# A nanobody against an NFACT RNA-binding domain-containing protein

An aspartate places its negative charge on a loop of this NFACT RNA-binding domain-containing protein, next to strands rich in aromatic and hydrophobic side chains. The nanobody variants compared here are all directed at that surface. All structures and changes in binding come from computation, and none has been measured in the laboratory.

Target sequence: MNIEFSLTKSVDENAGVYYDKAKKNKKKLEGAHKALEESRAALAKLQKEEGKFWEKEEIKQAKRNRKKEWYEKFHWFFSSEGFLCIGGKDATSNEIVVKKHTEKEDLVFHTDMAGSPFFVIKKGQEAGETTINETAQAVGVYSKAWKLGHATADVFYVKPEQVTKEAQSGENLAKGSFMVYGKTLYVHPKLEYAIGLVEDRIIGGPESAVSKKTEKYIVVVPGRWKKSELAKKIKAKLQGGELDDIITFLPAGGGELVKKR

Starting nanobody: QVQLQESGGGLVQPGGSLRLSCAASGFTFGDYATSWVRQAPGEGREWVSSISENLLFFYYADSVKGRFTIARDNVKNTLYLLMDSLKSDDTAVYYCARDHPHGLNHIDSWGQGTQVTVSS

Numbering is sequential along each chain and follows no antibody scheme. The aspartate is target Asp112, initially contacted by binder Ala33 and His100. Binder Leu56 and Phe58 in CDR2, with framework Tyr60, make backbone hydrogen bonds to target Phe178, Val180 and Gly182, much as neighbouring strands do in a sheet. CDR3 lies against target Tyr186 and His188. This nanobody is the first running best, and each design is made from the running best and compared with it.

## Design 1: Tyr31, Gln57 and Val58

Tyrosine in place of Asp31, glutamine in place of Phe57 and valine in place of Phe58 bring a large predicted loss. Asp31, in CDR1, forms a salt bridge with target Lys144. Phe57 rests on target His110, Phe118 and Phe178, and Phe58 on target Leu173 and Met179. The variant cannot be placed reliably, so the loss of a charge and two rings is only a plausible cause.

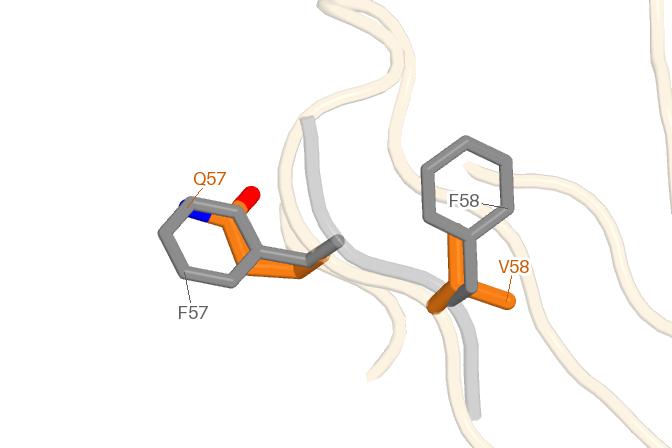
Valine in place of Phe58 and glutamine in place of Phe57, with old side chains gray and new ones orange; target residues, blue elsewhere, are too distant to draw. Here and below, any dashes link polar atoms that lie close in one sampled model; the description keeps to bonds found in a majority of the models.

## Design 2: Gln53, Ile57 and Gln58

With glutamine in place of Glu53, isoleucine in place of Phe57 and glutamine in place of Phe58, the modelled interaction gets much weaker. Glu53 lies against target Met113 and Ala114 and hydrogen-bonds to the latter's backbone. The new contacts are uncertain. A polar amide at 58 may suit target Met179 poorly, but the three effects cannot be separated.

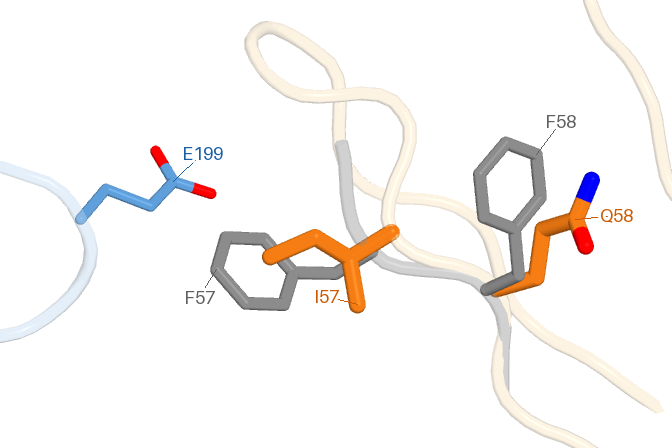
Glutamine in place of Phe58 and isoleucine in place of Phe57, with target Glu199.

## Design 3: Pro53 and Asn104

Proline in place of Glu53 and asparagine in place of Leu104 come out far behind in the prediction. In the running best, Leu104 of CDR3 covers target Thr152, Asp154 and His188. No dependable arrangement emerges for the variant. Proline may strain CDR2, while asparagine offers less nonpolar surface than leucine.

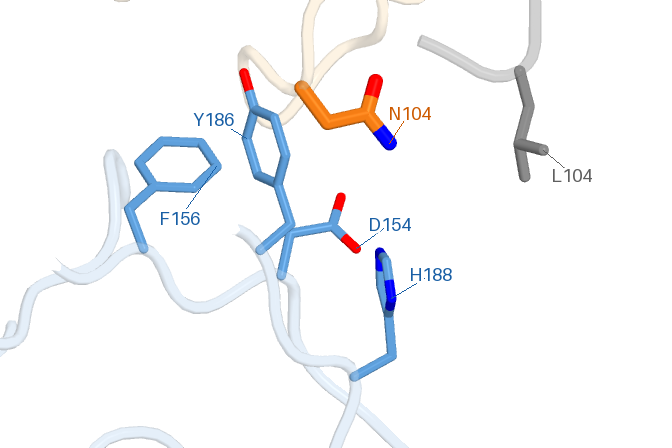
Asparagine in place of Leu104, with target Asp154, Phe156, Tyr186 and His188.

## Design 4: Val53, Lys58 and Tyr100

A design with valine in place of Glu53, lysine in place of Phe58 and tyrosine in place of His100 is expected to be a far weaker binder. His100 touches target Asp112 and hydrogen-bonds to target Tyr186. Where the replacements sit is unclear, though a bulkier ring there, or a charge at the hydrophobic position 58, could be costly.

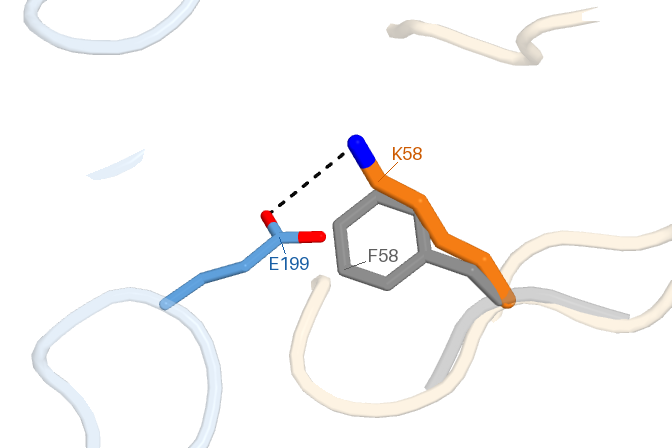
Lysine in place of Phe58, with target Glu199.

## Design 5: Gly56, Thr102 and Asn103

Glycine in place of Leu56, threonine in place of His102 and asparagine in place of Gly103 produce a steep predicted loss. Leu56 leans on target Gly176 and Ser177, His102 meets target Tyr186, and Gly103 grazes target Asp154 and His188. The variant has no trustworthy placement. Glycine's flexibility might loosen the backbone pairing at 56, but either CDR3 swap could also matter.

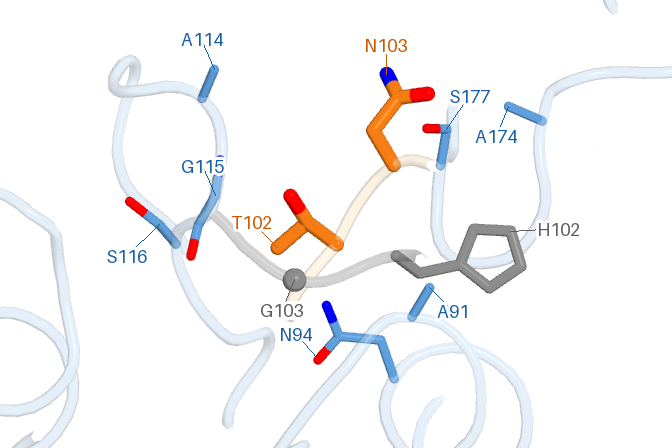
Threonine in place of His102 and asparagine in place of Gly103, with target residues including Ala114, Gly115 and Ser116.

## Design 6: Ile57 and Arg100

Isoleucine in place of Phe57 and arginine in place of His100 bring a predicted gain. Ile57 fits against the same target residues as the ring it replaces: His110, Phe118 and Phe178. Arg100 keeps histidine's contacts and adds a salt bridge to target Asp112 and a hydrogen bond to target Thr184, while binder Asp62 lets go of target Gly182. Arginine's reach and positive charge are the likeliest explanation, although the swaps are not isolated. Both carry forward into the new running best.

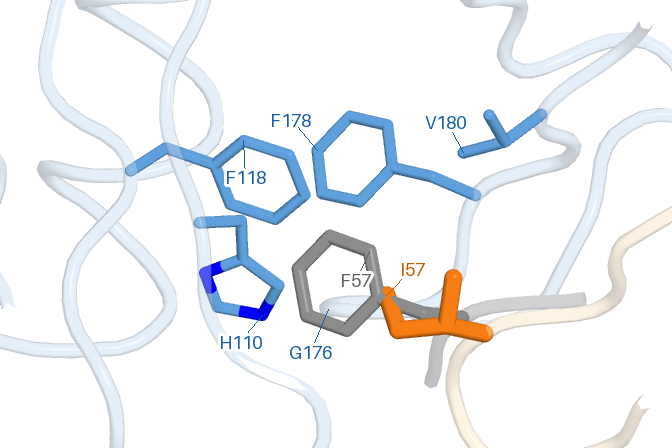
Isoleucine in place of Phe57, with target His110, Phe118, Gly176, Phe178 and Val180.

## Design 7: Tyr52 and Gln101

Tyrosine in place of Ser52 and glutamine in place of Pro101 come out behind in the prediction. Ser52, in CDR2, only brushes target Asp112, whereas Tyr52 presses against it and forms a hydrogen bond. Position 101 trades a faint contact with target Tyr186 for one with target Asp112. These contacts do not explain the loss; proline may help hold CDR3 in shape.

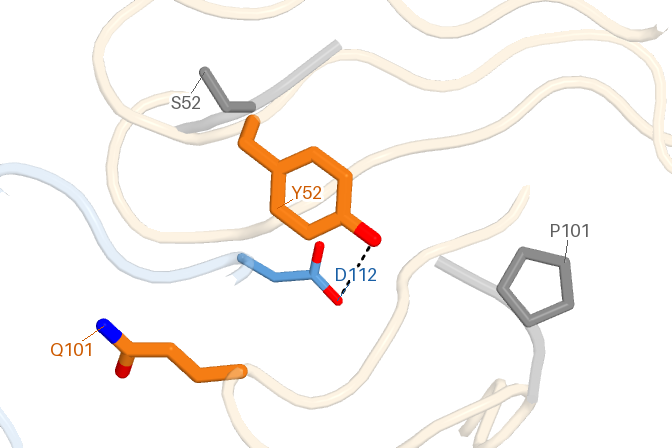
Glutamine in place of Pro101 and tyrosine in place of Ser52, with target Asp112.

## Design 8: Asp54 and Lys106

With aspartate in place of Asn54 and lysine in place of His106, the modelled interaction weakens sharply. Asn54 sits against target Ala114, and His106 in CDR3 has no consistent partner on the target. The variant's position is unresolved, and the old contacts give little reason for so large an effect.

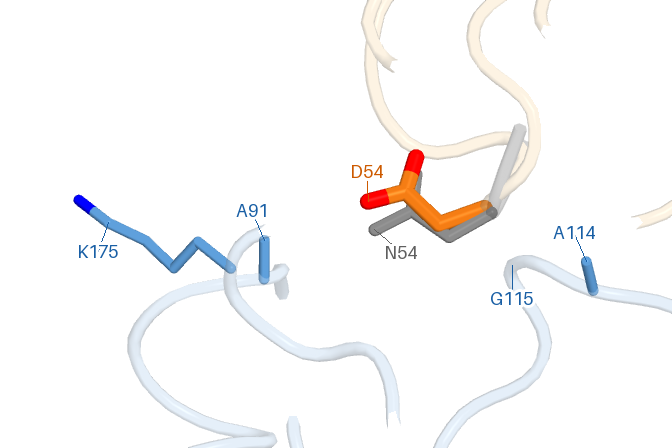
Aspartate in place of Asn54, with target Ala91, Ala114, Gly115 and Lys175.

## Design 9: Met57, His100 and Ser102

Methionine in place of Ile57, histidine in place of Arg100 and serine in place of His102 give a large predicted loss. No reliable complex results. Histidine presumably surrenders the salt bridge to target Asp112, and serine has no ring to lay on target Tyr186. Flexible methionine's effect among the target aromatics around 57 remains unknown.

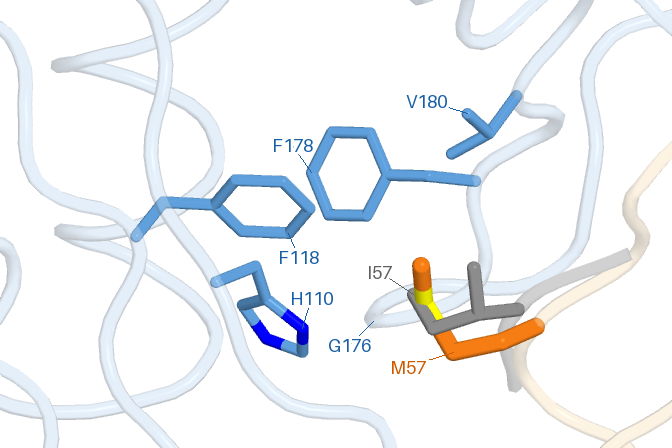
Methionine in place of Ile57, with target His110, Phe118, Gly176, Phe178 and Val180.

## Design 10: Asn100 and Thr102

Asparagine in place of Arg100 and threonine in place of His102 fall far behind in the prediction. Short, neutral Asn100 retains none of arginine's links to target Asp112, Thr184 and Tyr186. Thr102 leaves target Tyr186 and merely skims Asp112. The nanobody shifts, and its Tyr59 loses the hydrogen bond it makes to target Asp112 in the running best. Together, these CDR3 positions appear to steady the interface.

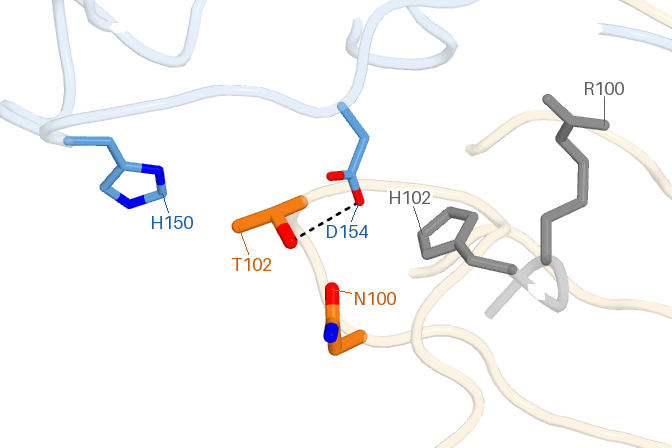
Threonine in place of His102 and asparagine in place of Arg100, with target His150 and Asp154.

## Design 11: Leu53, Thr56 and Trp102

Leucine in place of Glu53, threonine in place of Leu56 and tryptophan in place of His102 are expected to make a weaker binder. Leu53 loses the hold on target Met113 and Ala114. Thr56 preserves backbone pairing with target Phe178 but gives up target Gly176. Trp102 lies on target His150 instead of Tyr186, perhaps because it is too large for histidine's spot. Any of these could contribute.

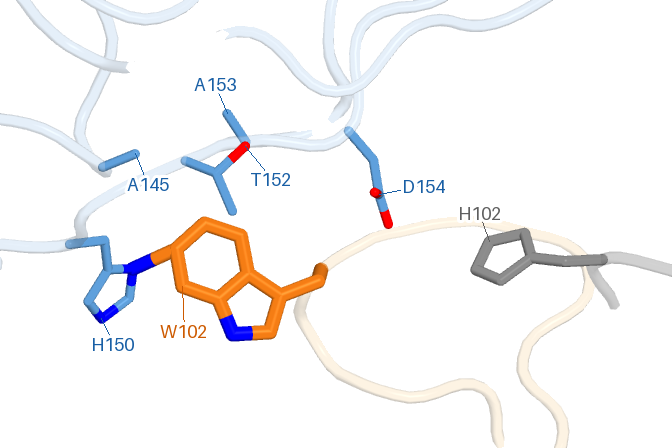
Tryptophan in place of His102, with target residues including His150, Thr152 and Asp154.

## Design 12: Met54, Ile100 and Tyr102

With methionine in place of Asn54, isoleucine in place of Arg100 and tyrosine in place of His102, the modelled interaction gets weaker. Met54 stays on target Ala114. Ile100 touches target Asp112 but cannot supply arginine's salt bridge or hydrogen bonds, and binder Tyr59 also loses its bond to that aspartate. Tyr102 hydrogen-bonds to it instead and contacts target Asp154, Phe156 and Tyr186, while binder Glu53 gains a salt bridge to target Lys144. These additions seem insufficient to replace the arginine network.

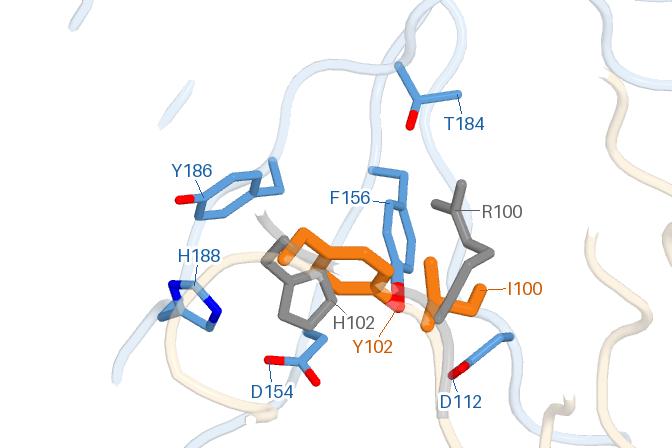
Tyrosine in place of His102 and isoleucine in place of Arg100, with target residues including Asp112, Phe156 and Tyr186.

## Design 13: Thr52, Ser58 and Leu100

Threonine in place of Ser52, serine in place of Phe58 and leucine in place of Arg100 lead to a heavy predicted loss. Ser52 has little contact to lose, but Phe58 covers target Met179 and Arg100 pairs with target Asp112. The new geometry is uncertain; removing both the ring and the charge probably undermines two parts of the interface at once.

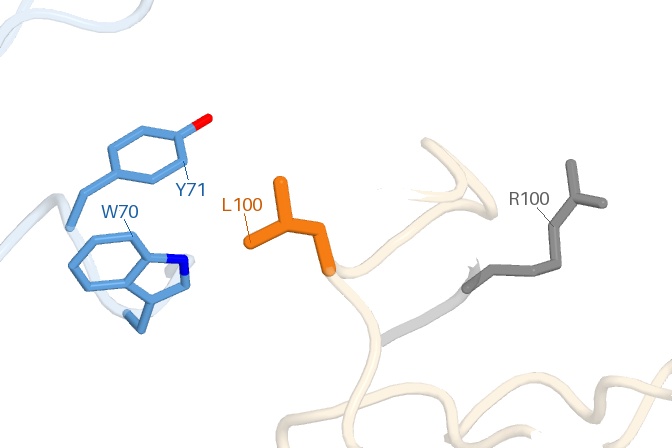
Leucine in place of Arg100, with target Trp70 and Tyr71.

## Design 14: Arg52 and Phe59

Arginine in place of Ser52 and phenylalanine in place of Tyr59 come out ahead in the prediction. Arg52 turns a glancing contact with target Asp112 into a salt bridge. Phe59 gives up tyrosine's hydrogen bond to that aspartate, stays on target Phe156 and Val180, and adds target Thr184. Binder residues 53, 56 and 57 each shed some packing. The new charge pairing may outweigh these costs, though neither swap is tested alone. This becomes the running best.

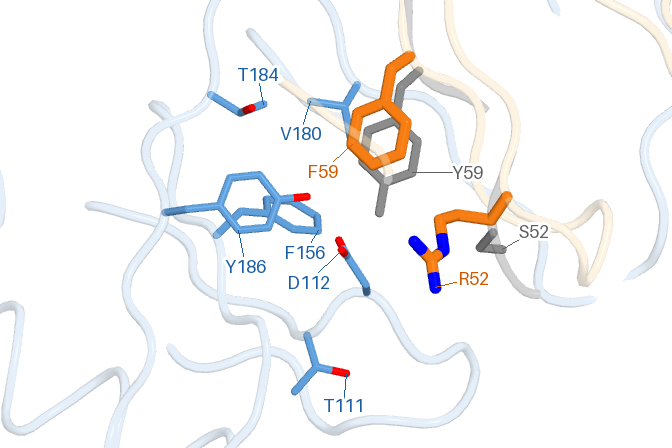
Phenylalanine in place of Tyr59 and arginine in place of Ser52, with target residues including Asp112, Phe156, Val180 and Thr184.

## Design 15: Asp54, Trp59 and Gly99

With aspartate in place of Asn54, tryptophan in place of Phe59 and glycine in place of Asp99, the modelled interaction gets stronger. Asp54 firms up a marginal contact with target Ala114. The broader Trp59 keeps target Phe156 and Val180 and exchanges Thr184 for Asp112. Neither residue at 99 steadily contacts the target. Binder Arg52 trades its salt bridge for hydrogen bonds to target His110 and the backbone of Thr111 and Met113. A closer fit around this loop may be responsible, but no single swap can take the credit. All three join the running best.

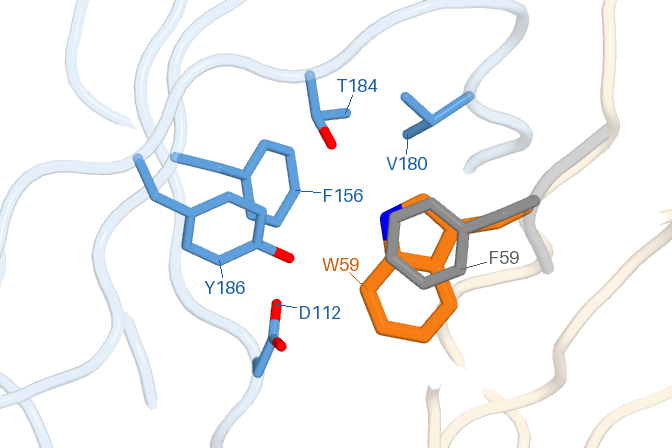
Tryptophan in place of Phe59, with target Asp112, Phe156, Val180, Thr184 and Tyr186.

## Design 16: Thr52, Phe55 and Glu100

Threonine in place of Arg52, phenylalanine in place of Leu55 and glutamate in place of Arg100 are expected to make a much weaker binder. Leu55 scarcely reaches target Ser177, whereas both arginines engage the region around target Asp112. The variant cannot be positioned with confidence. Threonine is probably too short to reproduce the bonds of Arg52, and glutamate may repel the aspartate.

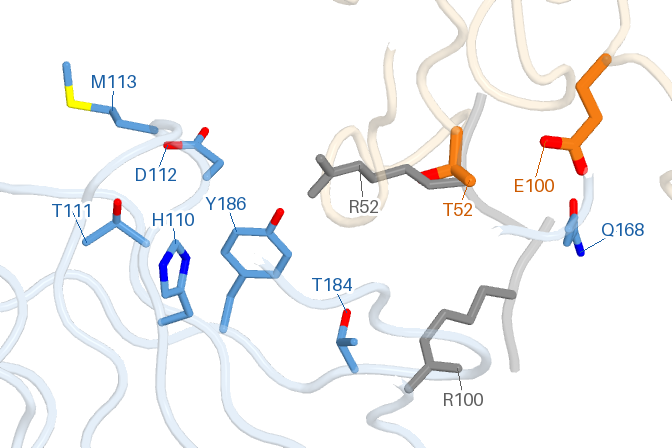
Threonine in place of Arg52 and glutamate in place of Arg100, with target residues including His110, Asp112, Thr184 and Tyr186.

## The overall best and what the predictions favor

Design 15 is the overall best, far ahead of the start in the prediction and with a confidently modelled interface. It carries Arg52, Asp54, Ile57, Trp59, Gly99 and Arg100.

Final nanobody: QVQLQESGGGLVQPGGSLRLSCAASGFTFGDYATSWVRQAPGEGREWVSSIREDLLIFWYADSVKGRFTIARDNVKNTLYLLMDSLKSDDTAVYYCARGRPHGLNHIDSWGQGTQVTVSS

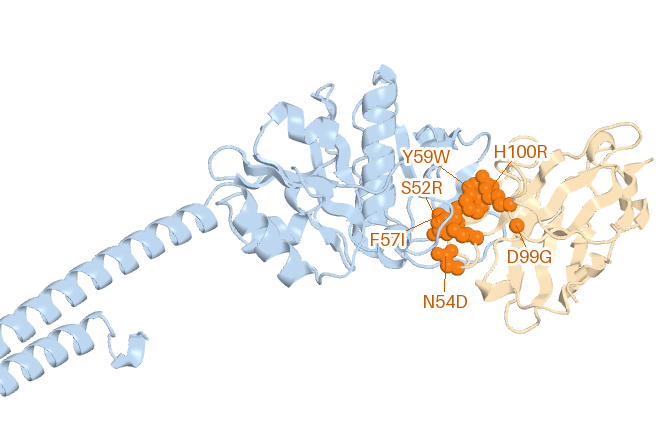
The whole final complex, with the target pale blue, the binder pale orange and side chains that differ from the start as orange spheres.

The predictions favor a binder whose positions 56, 58 and 60 pair their backbone with target Phe178, Val180 and Gly182, with hydrophobic side chains along that stretch. Isoleucine suffices at 57 among target His110, Phe118 and Phe178. Phenylalanine at 58 and tyrosine at 60 cover target Met179, and an aromatic ring at 59, tryptophan in the best design, spans target Phe156 and Val180.

Around target Asp112, they favor long, positively charged hydrogen-bond donors: arginine at 100 for the salt bridge and the bonds to target Thr184 and Tyr186, and arginine at 52 for target His110 and the adjoining backbone. Histidine at 102 adds packing against target Tyr186. Aspartate at 54 appears in both a predicted loss and a predicted gain, so its own value is unsettled.

The predictions argue against removing Arg100, shrinking Leu56, putting small or polar residues at 58, and replacing Glu53 or His102. Every such swap comes bundled with others, so each warning is firmer for the combinations tried than for any one residue.